# Refining a nanobody against an HPt domain-containing protein

The starting design is a nanobody (VHH) that lies across a mostly helical face of an HPt domain-containing protein from Endozoicomonas. Nothing here has been measured: all structures and effects on binding are computed predictions.

Target sequence: MIDLGNLQQLTEGDAPLMKTLLDEFLNTTEEDLKCLDTAVEHEKSSEIASLAHRIKGSSMIVGASQLIQLTTELEEAGKQAENDKFSALLSDIRKCYNGVSEAIRNL

Starting binder sequence: QLQLVESGGGLVQAGGSLRLSCTASGSFLFMGWFRQGPGKEREFVASIIEAFGKTYYVDSVKGRFTISRDNAKNTLYLQMNSLKSEDTAVYYCAARYEDGTSSTTHWGKGTRVTVSS

Structure prediction before any mutation:
């Protein structure tokens, strides 16, 4: 789920900016998740950490707190090369993202 | 204790230019400029959002104002060209740190811009 109150504070309630940032979040995160699929498939742990960090930053802008938590976990797993965690975390992140993206599109 | 310090405000004739500066160190989710005109609420002017690698502007300043950052100097800039009397305001630097769950926006003291006709 998404916290629009955080985005409203960030933007001082500017509706055009809020819409722009939500659209940017969807576009960048969908692209990053595609790259993350490949990185997890090839167990590129440093790349996984970098992509998780990018998604975390985007999630902070729109206030997607569960996505922030999951991408923080994946970022740490990537830094520690904990390969056995990658697939499960990516699955959880995609589930969470699907819920967040649906919520944004129904605004 | 972090402080955001603006400078560069002043009196300028319509059509003129000013460059605002704001010194701030650290990693930010959001860095930007807001302004409060006489008898108005504070409004968004321009921002840099590093997560998206982009800059954003309110429509009324597009094409006239440019936001930029010099990371080596830890300084945020707002170049204001083709100034109009409606740009008269106190301009505030604002930042939100990249520190996880914090939603606190840090504000500078403001710098006054007066545009005379």
């Amino acid at each position: 789920m998404i916290d629009l109150g955080n985005l409203q504070q960030l933007t001082e309630g500017d509706a055009p900016l809020m819409k722009t940032l939500l659209d940017e979040f969807l576009n960048t995160t969908e692209e990053d998740l595609k790259c993350l699929d490949t990185a997890v498939e090839h167990e590129k742990s440093s790349e996984i950490a970098s992509l998780a960090h990018r998604i975390k930053g985007s999630s902070m802008i729109v206030g997607a707190s569960q996505l922030i938590q999951l991408t923080t976990e994946l970022e740490e797993a990537g830094k520690q090369a904990e390969n056995d965690k990658f697939s499960a975390l990516l699955s959880d992140i995609r589930k969470c993202y699907n819920g967040v993206s649906e919520a944004i599109r129904n605004l | 204790q972090l402080q955001l310090v603006e400078s560069g405000g002043g009196l300028v004739q319509a059509g003129g230019s000013l460059r605002l500066s704001c010194t701030a160190s650290g990693s930010f989710l959001f860095m930007g400029w807001f302004r409060q005109g006489p008898g108005k609420e504070r409004e968004f002017v321009a921002s840099i959002i590093e997560a998206f690698g982009k800059t954003y502007y309110v429509d009324s300043v597009k094409g006239r104002f440019t936001i930029s950052r010099d990371n080596a100097k830890n300084t945020l800039y707002l170049q204001m060209n083709s100034l109009k009397s409606e740009d008269t305001a106190v301009y505030y630097c604002a930042a939100r740190y990249e520190d996880g769950t914090s939603s606190t926006t840090h504000w500078g003291k403001g710098t006054r811009v007066t545009v005379s006709s």

Numbering runs sequentially along each chain, without an antibody scheme. Binder F44, I49, F52 and Y56 cover a largely hydrophobic patch that includes target L17, L21, F25 and I61, while binder F30 and R96 meet target L10. Salt bridges join binder R42 to target E12 and binder K54 to target E24. Each variant makes its swaps in the running best, initially this design.

## Variant 1

Swapping F to W at position 52 and R to L at position 96 is predicted to improve binding. Tryptophan keeps phenylalanine's contacts with target L21, E24, F25, S58 and I61, reaches T28 and adds a hydrogen bond to S58. Leucine gives up arginine's hydrogen bond to target N6 but touches I61 as well as L10, plausibly suiting these nonpolar neighbors. Either swap could account for the gain, and both carry forward.

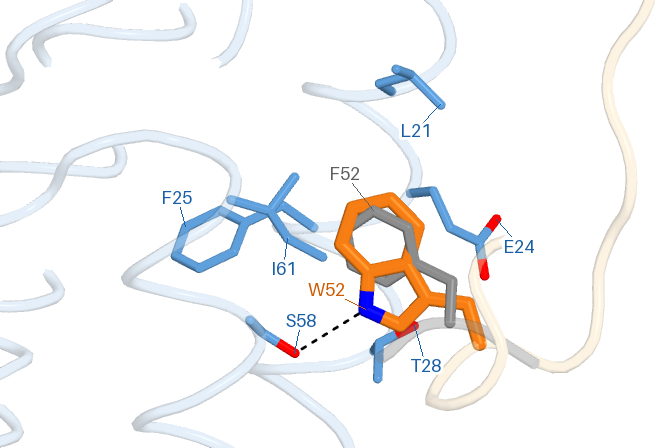
F to W at position 52, with the old side chain gray, the new one orange and target L21, F25, T28, S58 and I61 blue. Dashes in these pictures mark polar contacts in a single prediction; the text goes by what most predictions agree on, which may be fewer bonds.

## Variant 2

The calculation disfavors F to Y at position 30 with S to Q at position 103. Tyrosine adds a hydrogen bond to the backbone of target L10, and glutamine adds one to that of target M60 while staying linked to N6. The contacts do not explain the loss, and neither swap is kept.

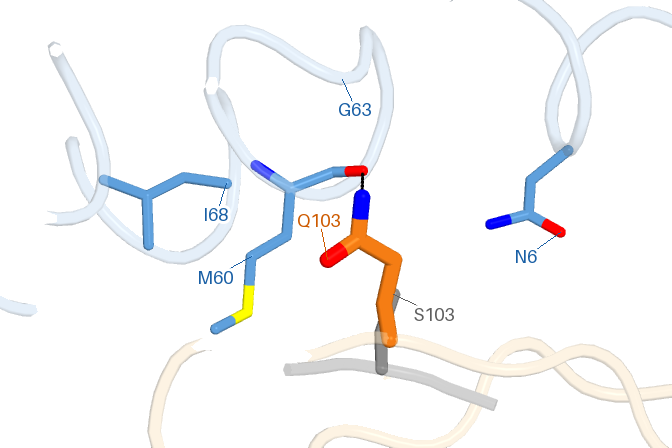
S to Q at position 103, near target N6, M60, G63 and I68.

## Variant 3

With A to I at position 51 and T to V at position 105, the design outperforms the running best in silico. Alanine only grazes target R54, whereas isoleucine makes a backbone hydrogen bond with it and rests against G57, S58 and I61. Valine trades threonine's hydrogen bond to target Q9 for packing across N6, Q9 and L10. Broader nonpolar contact is a likely reason for the gain, and this becomes the running best.

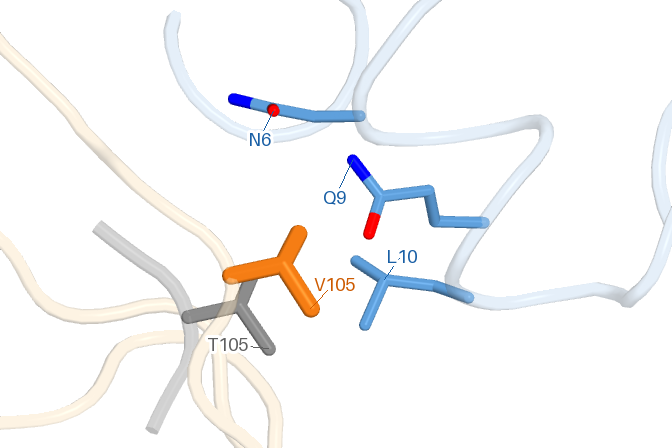
T to V at position 105, beside target N6, Q9 and L10.

## Variant 4

Changing L to I at position 96 and S to N at position 103 is expected to hurt. Leucine spans target N6, L10 and I61, but isoleucine, which branches closer to the backbone, retains only L10. Asparagine's added hydrogen bond to the backbone of target M60 apparently does not compensate. Variant 3 remains the running best.

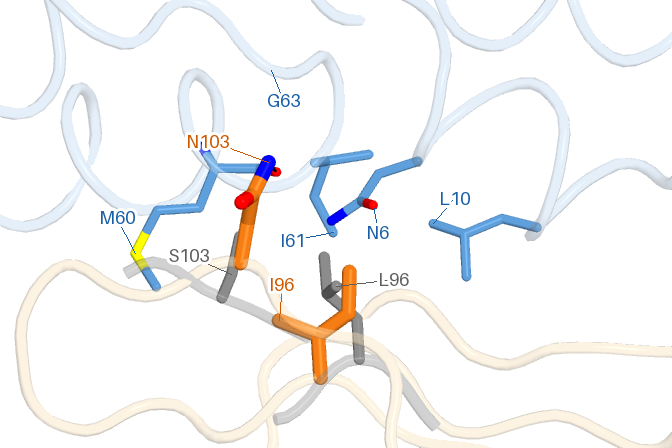
S to N at position 103 and L to I at position 96, with target N6, L10, M60 and I61.

## Variant 5

Together, W to Q at position 52 and K to H at position 54 are predicted to impair binding severely. Glutamine still hydrogen-bonds to target S58 and touches T28, but loses L21, E24, F25 and I61, suggesting that the bond cannot substitute for the ring. Histidine meanwhile replaces the salt bridge to target E24 with a hydrogen bond and packing. Both swaps are dropped.

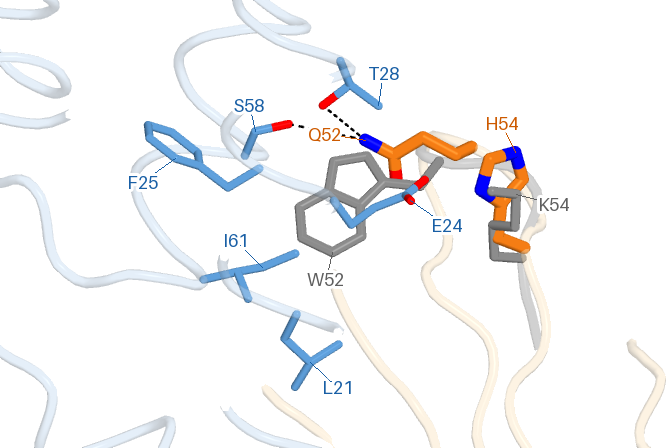
W to Q at position 52 and K to H at position 54, among target L21, E24, F25 and S58.

## Variant 6

The pairing of W to R at position 52 with S to T at position 103 is strongly disfavored by the calculation. Arginine forms a salt bridge with target D32, but abandons most of tryptophan's packing and brings a positive charge near target R54. Threonine keeps a hydrogen bond to target N6 but leaves M60. Lost packing and repulsion may both contribute, and the running best stands.

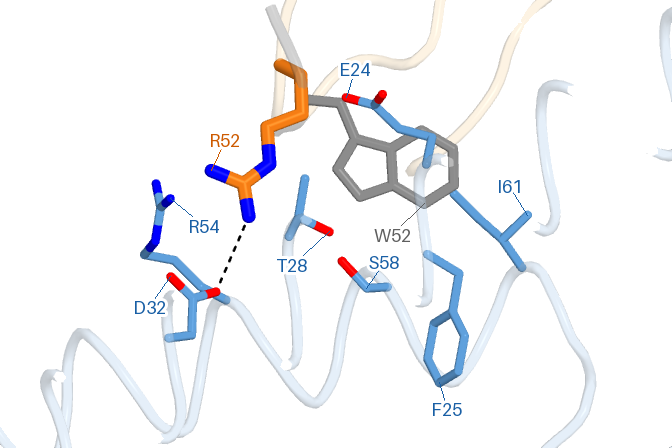
W to R at position 52, with target F25, T28, D32 and R54.

## Variant 7

A design carrying I to R at position 49 and S to K at position 102 underperforms badly in silico and is discarded. Position 49 shifts its contact from target I61 to L21, placing a charge against a hydrophobic side chain, where shedding water is probably costly. Position 102 only skims target M60 with either residue.

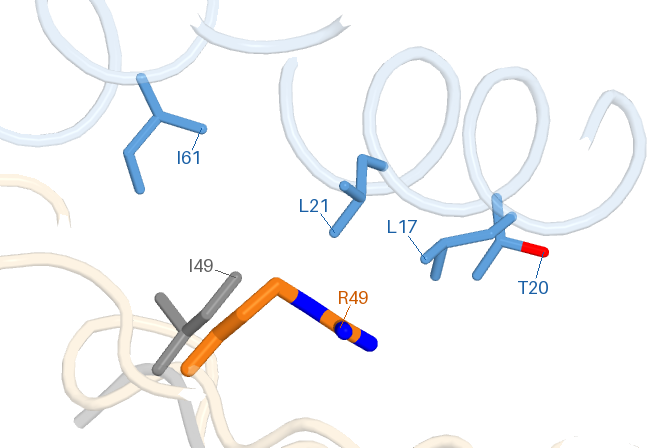
I to R at position 49, near target L17, T20, L21 and I61.

## Variant 8

Swapping E to L at position 98 and G to M at position 100 is predicted to impair binding. Leucine keeps contact with target M60 and adds H53, but cannot preserve glutamate's salt bridge to target K56. Methionine reaches target T72 as binder T101 loses it, so the extra bulk may add little. Neither swap carries forward.

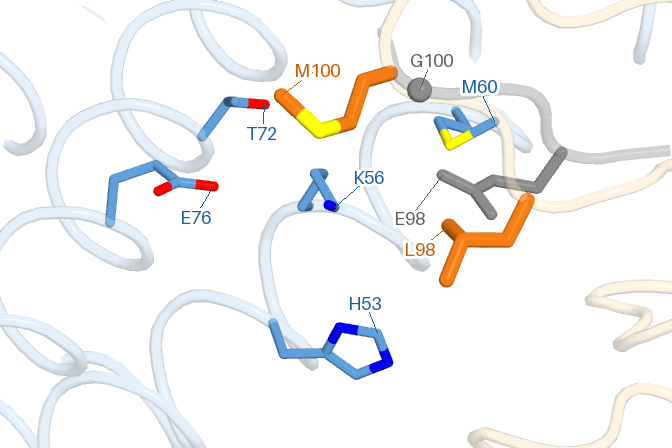
E to L at position 98 and G to M at position 100, with target H53, K56, M60 and T72.

## Variant 9

Here W to I at position 52 and V to W at position 105 are expected to hurt greatly. Of the target surface that tryptophan covers from position 52, isoleucine reaches only E24. The new tryptophan at 105 preserves valine's contacts and hydrogen-bonds to target N6, which seems not to repay that loss. The running best is unchanged.

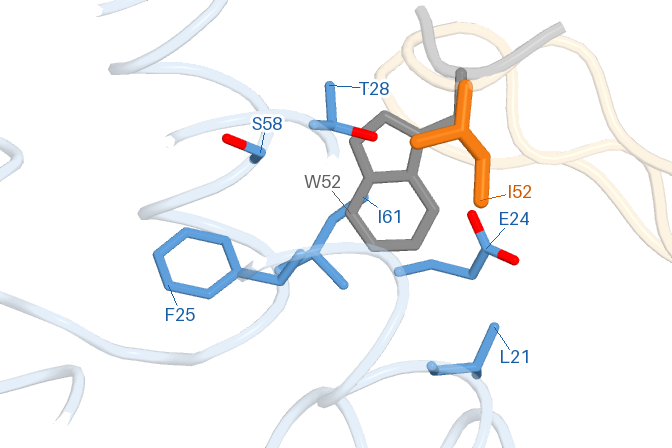
W to I at position 52, facing target L21, E24, F25 and I61.

## Variant 10

The calculation disfavors I to N at position 51 combined with E to Y at position 98. Asparagine hydrogen-bonds to target S58 and the R54 backbone, but loses isoleucine's nonpolar contact with I61. Tyrosine gains target I68 at the cost of the salt bridge to K56. Either trade could be responsible, and both are set aside.

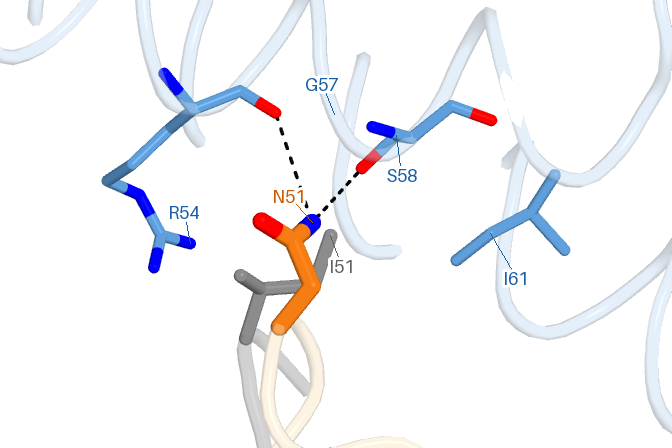
I to N at position 51, beside target R54, G57, S58 and I61.

## Variant 11

With W to R at position 52 and G to E at position 100, the design underperforms by a wide margin in silico. Arginine again pairs with target D32, approaches the like-charged R54 and leaves the hydrophobic patch. Position 100 hardly meets the target before or after. Alongside variant 6, this points to the arginine as the likelier cause. Neither swap is retained.

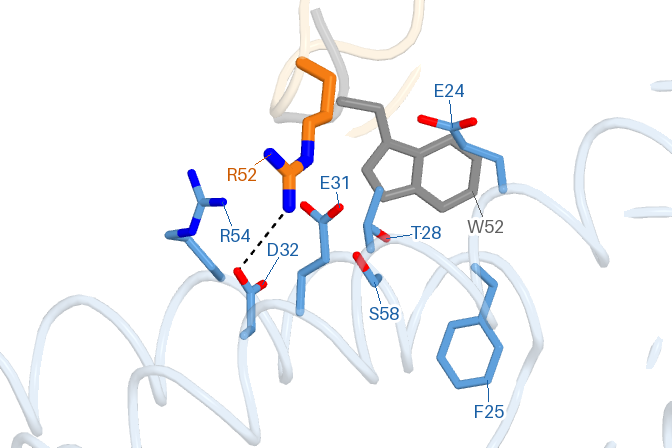
W to R at position 52, among target T28, E31, D32 and R54.

## Variant 12

Changing I to V at position 51 and L to I at position 96 is predicted to impair binding sharply. The shorter valine touches target R54 but loses G57, S58, I61 and the backbone hydrogen bond. Isoleucine keeps target L10 and I61 but leaves N6. Both swaps preserve hydrophobic character, so shape and reach probably matter too. Variant 3 is still the running best.

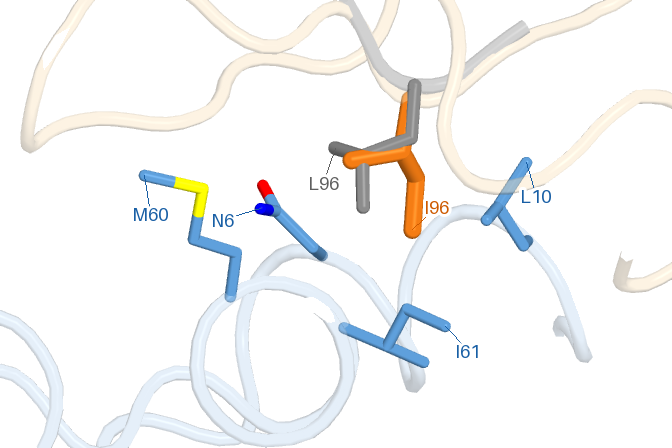
L to I at position 96, with target N6, L10, M60 and I61.

## Variant 13

The swaps F to L at position 30 and G to N at position 100 leave predicted binding about the same. Leucine maintains the contact with target L10, suggesting that a ring is unnecessary there, and asparagine stays at the fringe near target K56 and M60. Binder E98 loses its salt bridge without an evident net penalty. The swaps are not adopted.

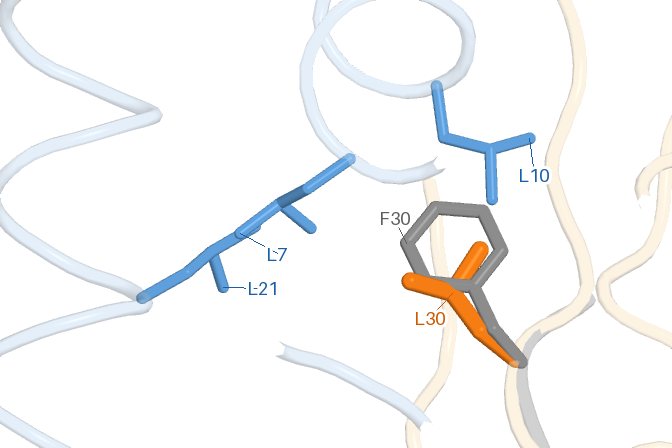
F to L at position 30, near target L7, L10 and L21.

## Variant 14

Combining L to A at position 29 with L to W at position 96 is expected to hurt considerably. Alanine forfeits leucine's packing against target G57 and M60. Tryptophan retains target N6, L10 and I61 and adds L7, but binder E98 and T101 lose contacts elsewhere. A gap at 29 or excess bulk at 96 could explain the result, and the pair is dropped.

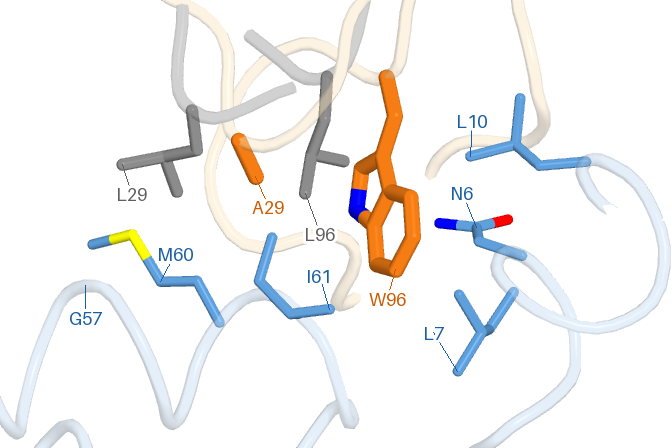
L to W at position 96 and L to A at position 29, with target L7, L10, G57, M60 and I61.

## Variant 15

A variant with I to W at position 51 and G to E at position 100 underperforms in silico and is not kept. Tryptophan spreads across target H53, R54, G57, S58 and I61, while glutamate remains peripheral. Binder I49 shifts from target I61 to L21, and binder E98 loses its salt bridge. The ring may disturb its neighbors, though the contacts give no clear cause.

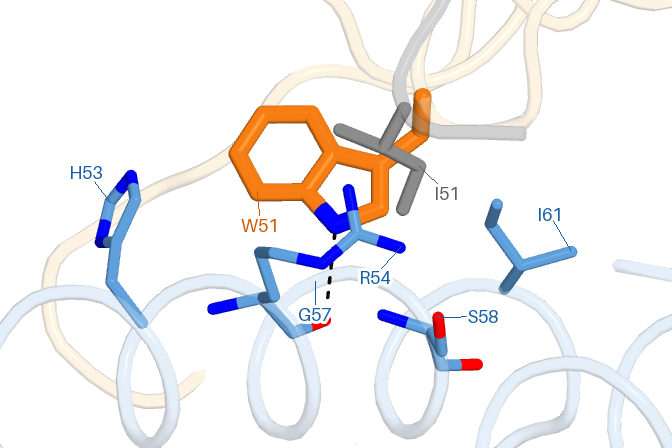
I to W at position 51, against target H53, R54, G57, S58 and I61.

## Variant 16

Swapping W to N at position 52 and G to I at position 100 is heavily disfavored by the calculation. No reliable bound arrangement emerges, so new contacts cannot be described. A small polar asparagine presumably cannot replace tryptophan's coverage of target L21, F25 and I61. The running best stays.

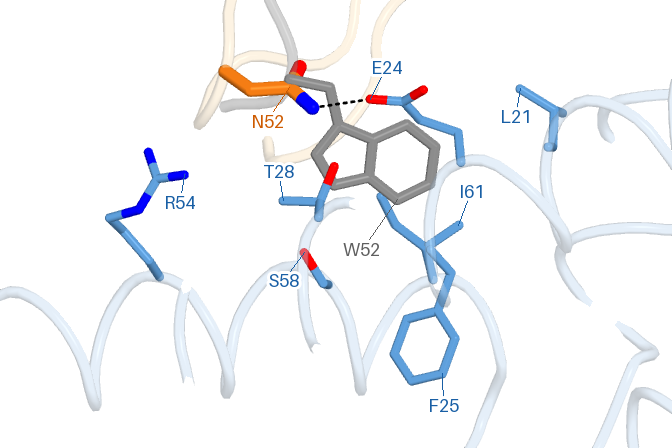
W to N at position 52, with target L21, F25, S58 and I61.

## Variant 17

Together, I to V at position 51 and W to M at position 52 are predicted to impair binding greatly. Valine loses target G57 and I61. Methionine reaches target E24, F25, T28 and I61, but misses L21 and S58 and has no side-chain hydrogen bond donor. These smaller residues seem to underfill the site, and both are discarded.

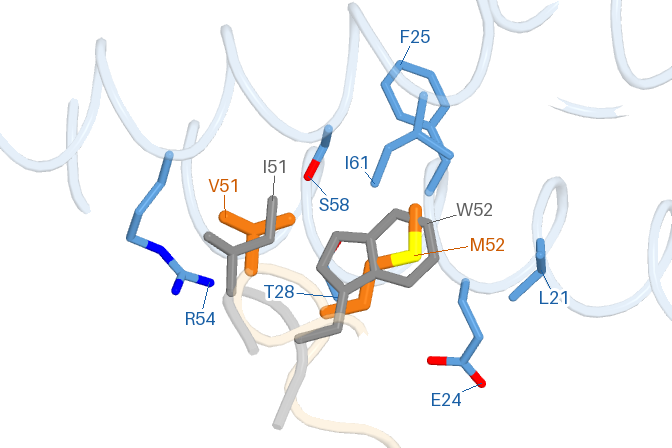
W to M at position 52 and I to V at position 51, among target F25, R54, S58 and I61.

## Variant 18

The pair F to V at position 30 and I to L at position 51 is favored by the calculation. Valine keeps target L10 and gains I61. Leucine leaves target I61 but lies along R54, G57 and S58, preserving the backbone hydrogen bond. Binder K54 and E98 lose their salt bridges, so a better nonpolar fit may outweigh those charge pairs. Both swaps are kept.

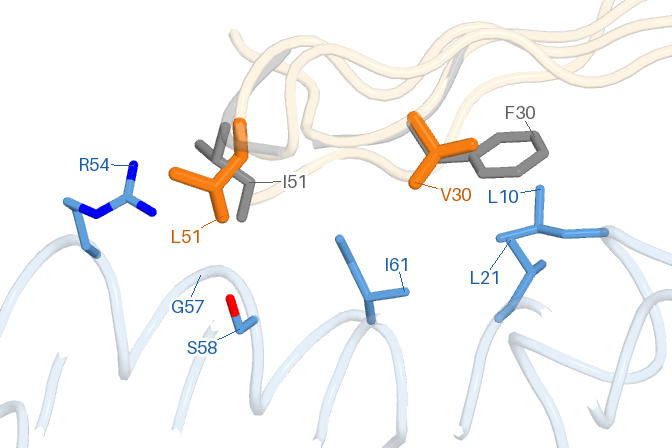
I to L at position 51 and F to V at position 30, with target L10, R54, G57, S58 and I61.

## The final design and what the target wants

Variant 18 is the overall best, far outperforming the start in silico with a confidently predicted interface. It differs from the starting binder in carrying V30, L51, W52, L96 and V105.

Final binder sequence: QLQLVESGGGLVQAGGSLRLSCTASGSFLVMGWFRQGPGKEREFVASIIELWGKTYYVDSVKGRFTISRDNAKNTLYLQMNSLKSEDTAVYYCAALYEDGTSSTVHWGKGTRVTVSS

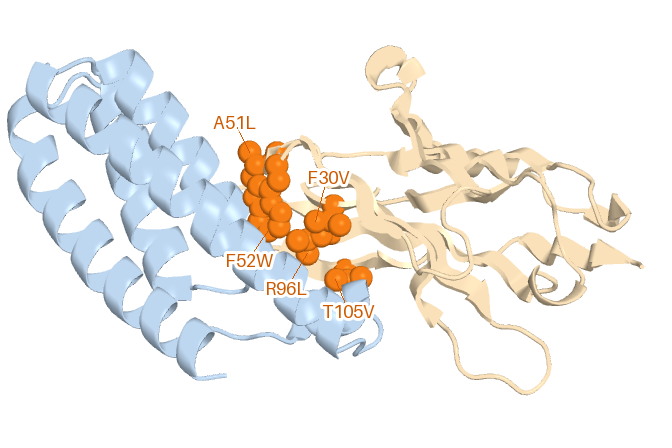
The final complex, with the target pale blue, the binder pale orange and side chains that differ from the start as orange spheres.

Because the swaps come in pairs, preferences at single positions are inferences. The predictions most consistently favor tryptophan at binder position 52, where its ring covers target L21, F25 and I61 and it hydrogen-bonds to S58. They favor leucine or isoleucine at 51 against target G57 and S58, and leucine at 96 spanning target N6, L10 and I61. Compact valines suit positions 30 and 105 beside target L10. Binder L29, F44 and Y56 supply further packing, and binder R42 keeps its salt bridge to target E12.

The predictions disfavor designs that replace binder W52, put valine, asparagine or tryptophan at 51, reshape L96 or introduce arginine at 49. Added bulk or extra hydrogen bonds do not by themselves signal a predicted gain. What the calculation appears to favor is nonpolar side chains whose size and branching match these helices.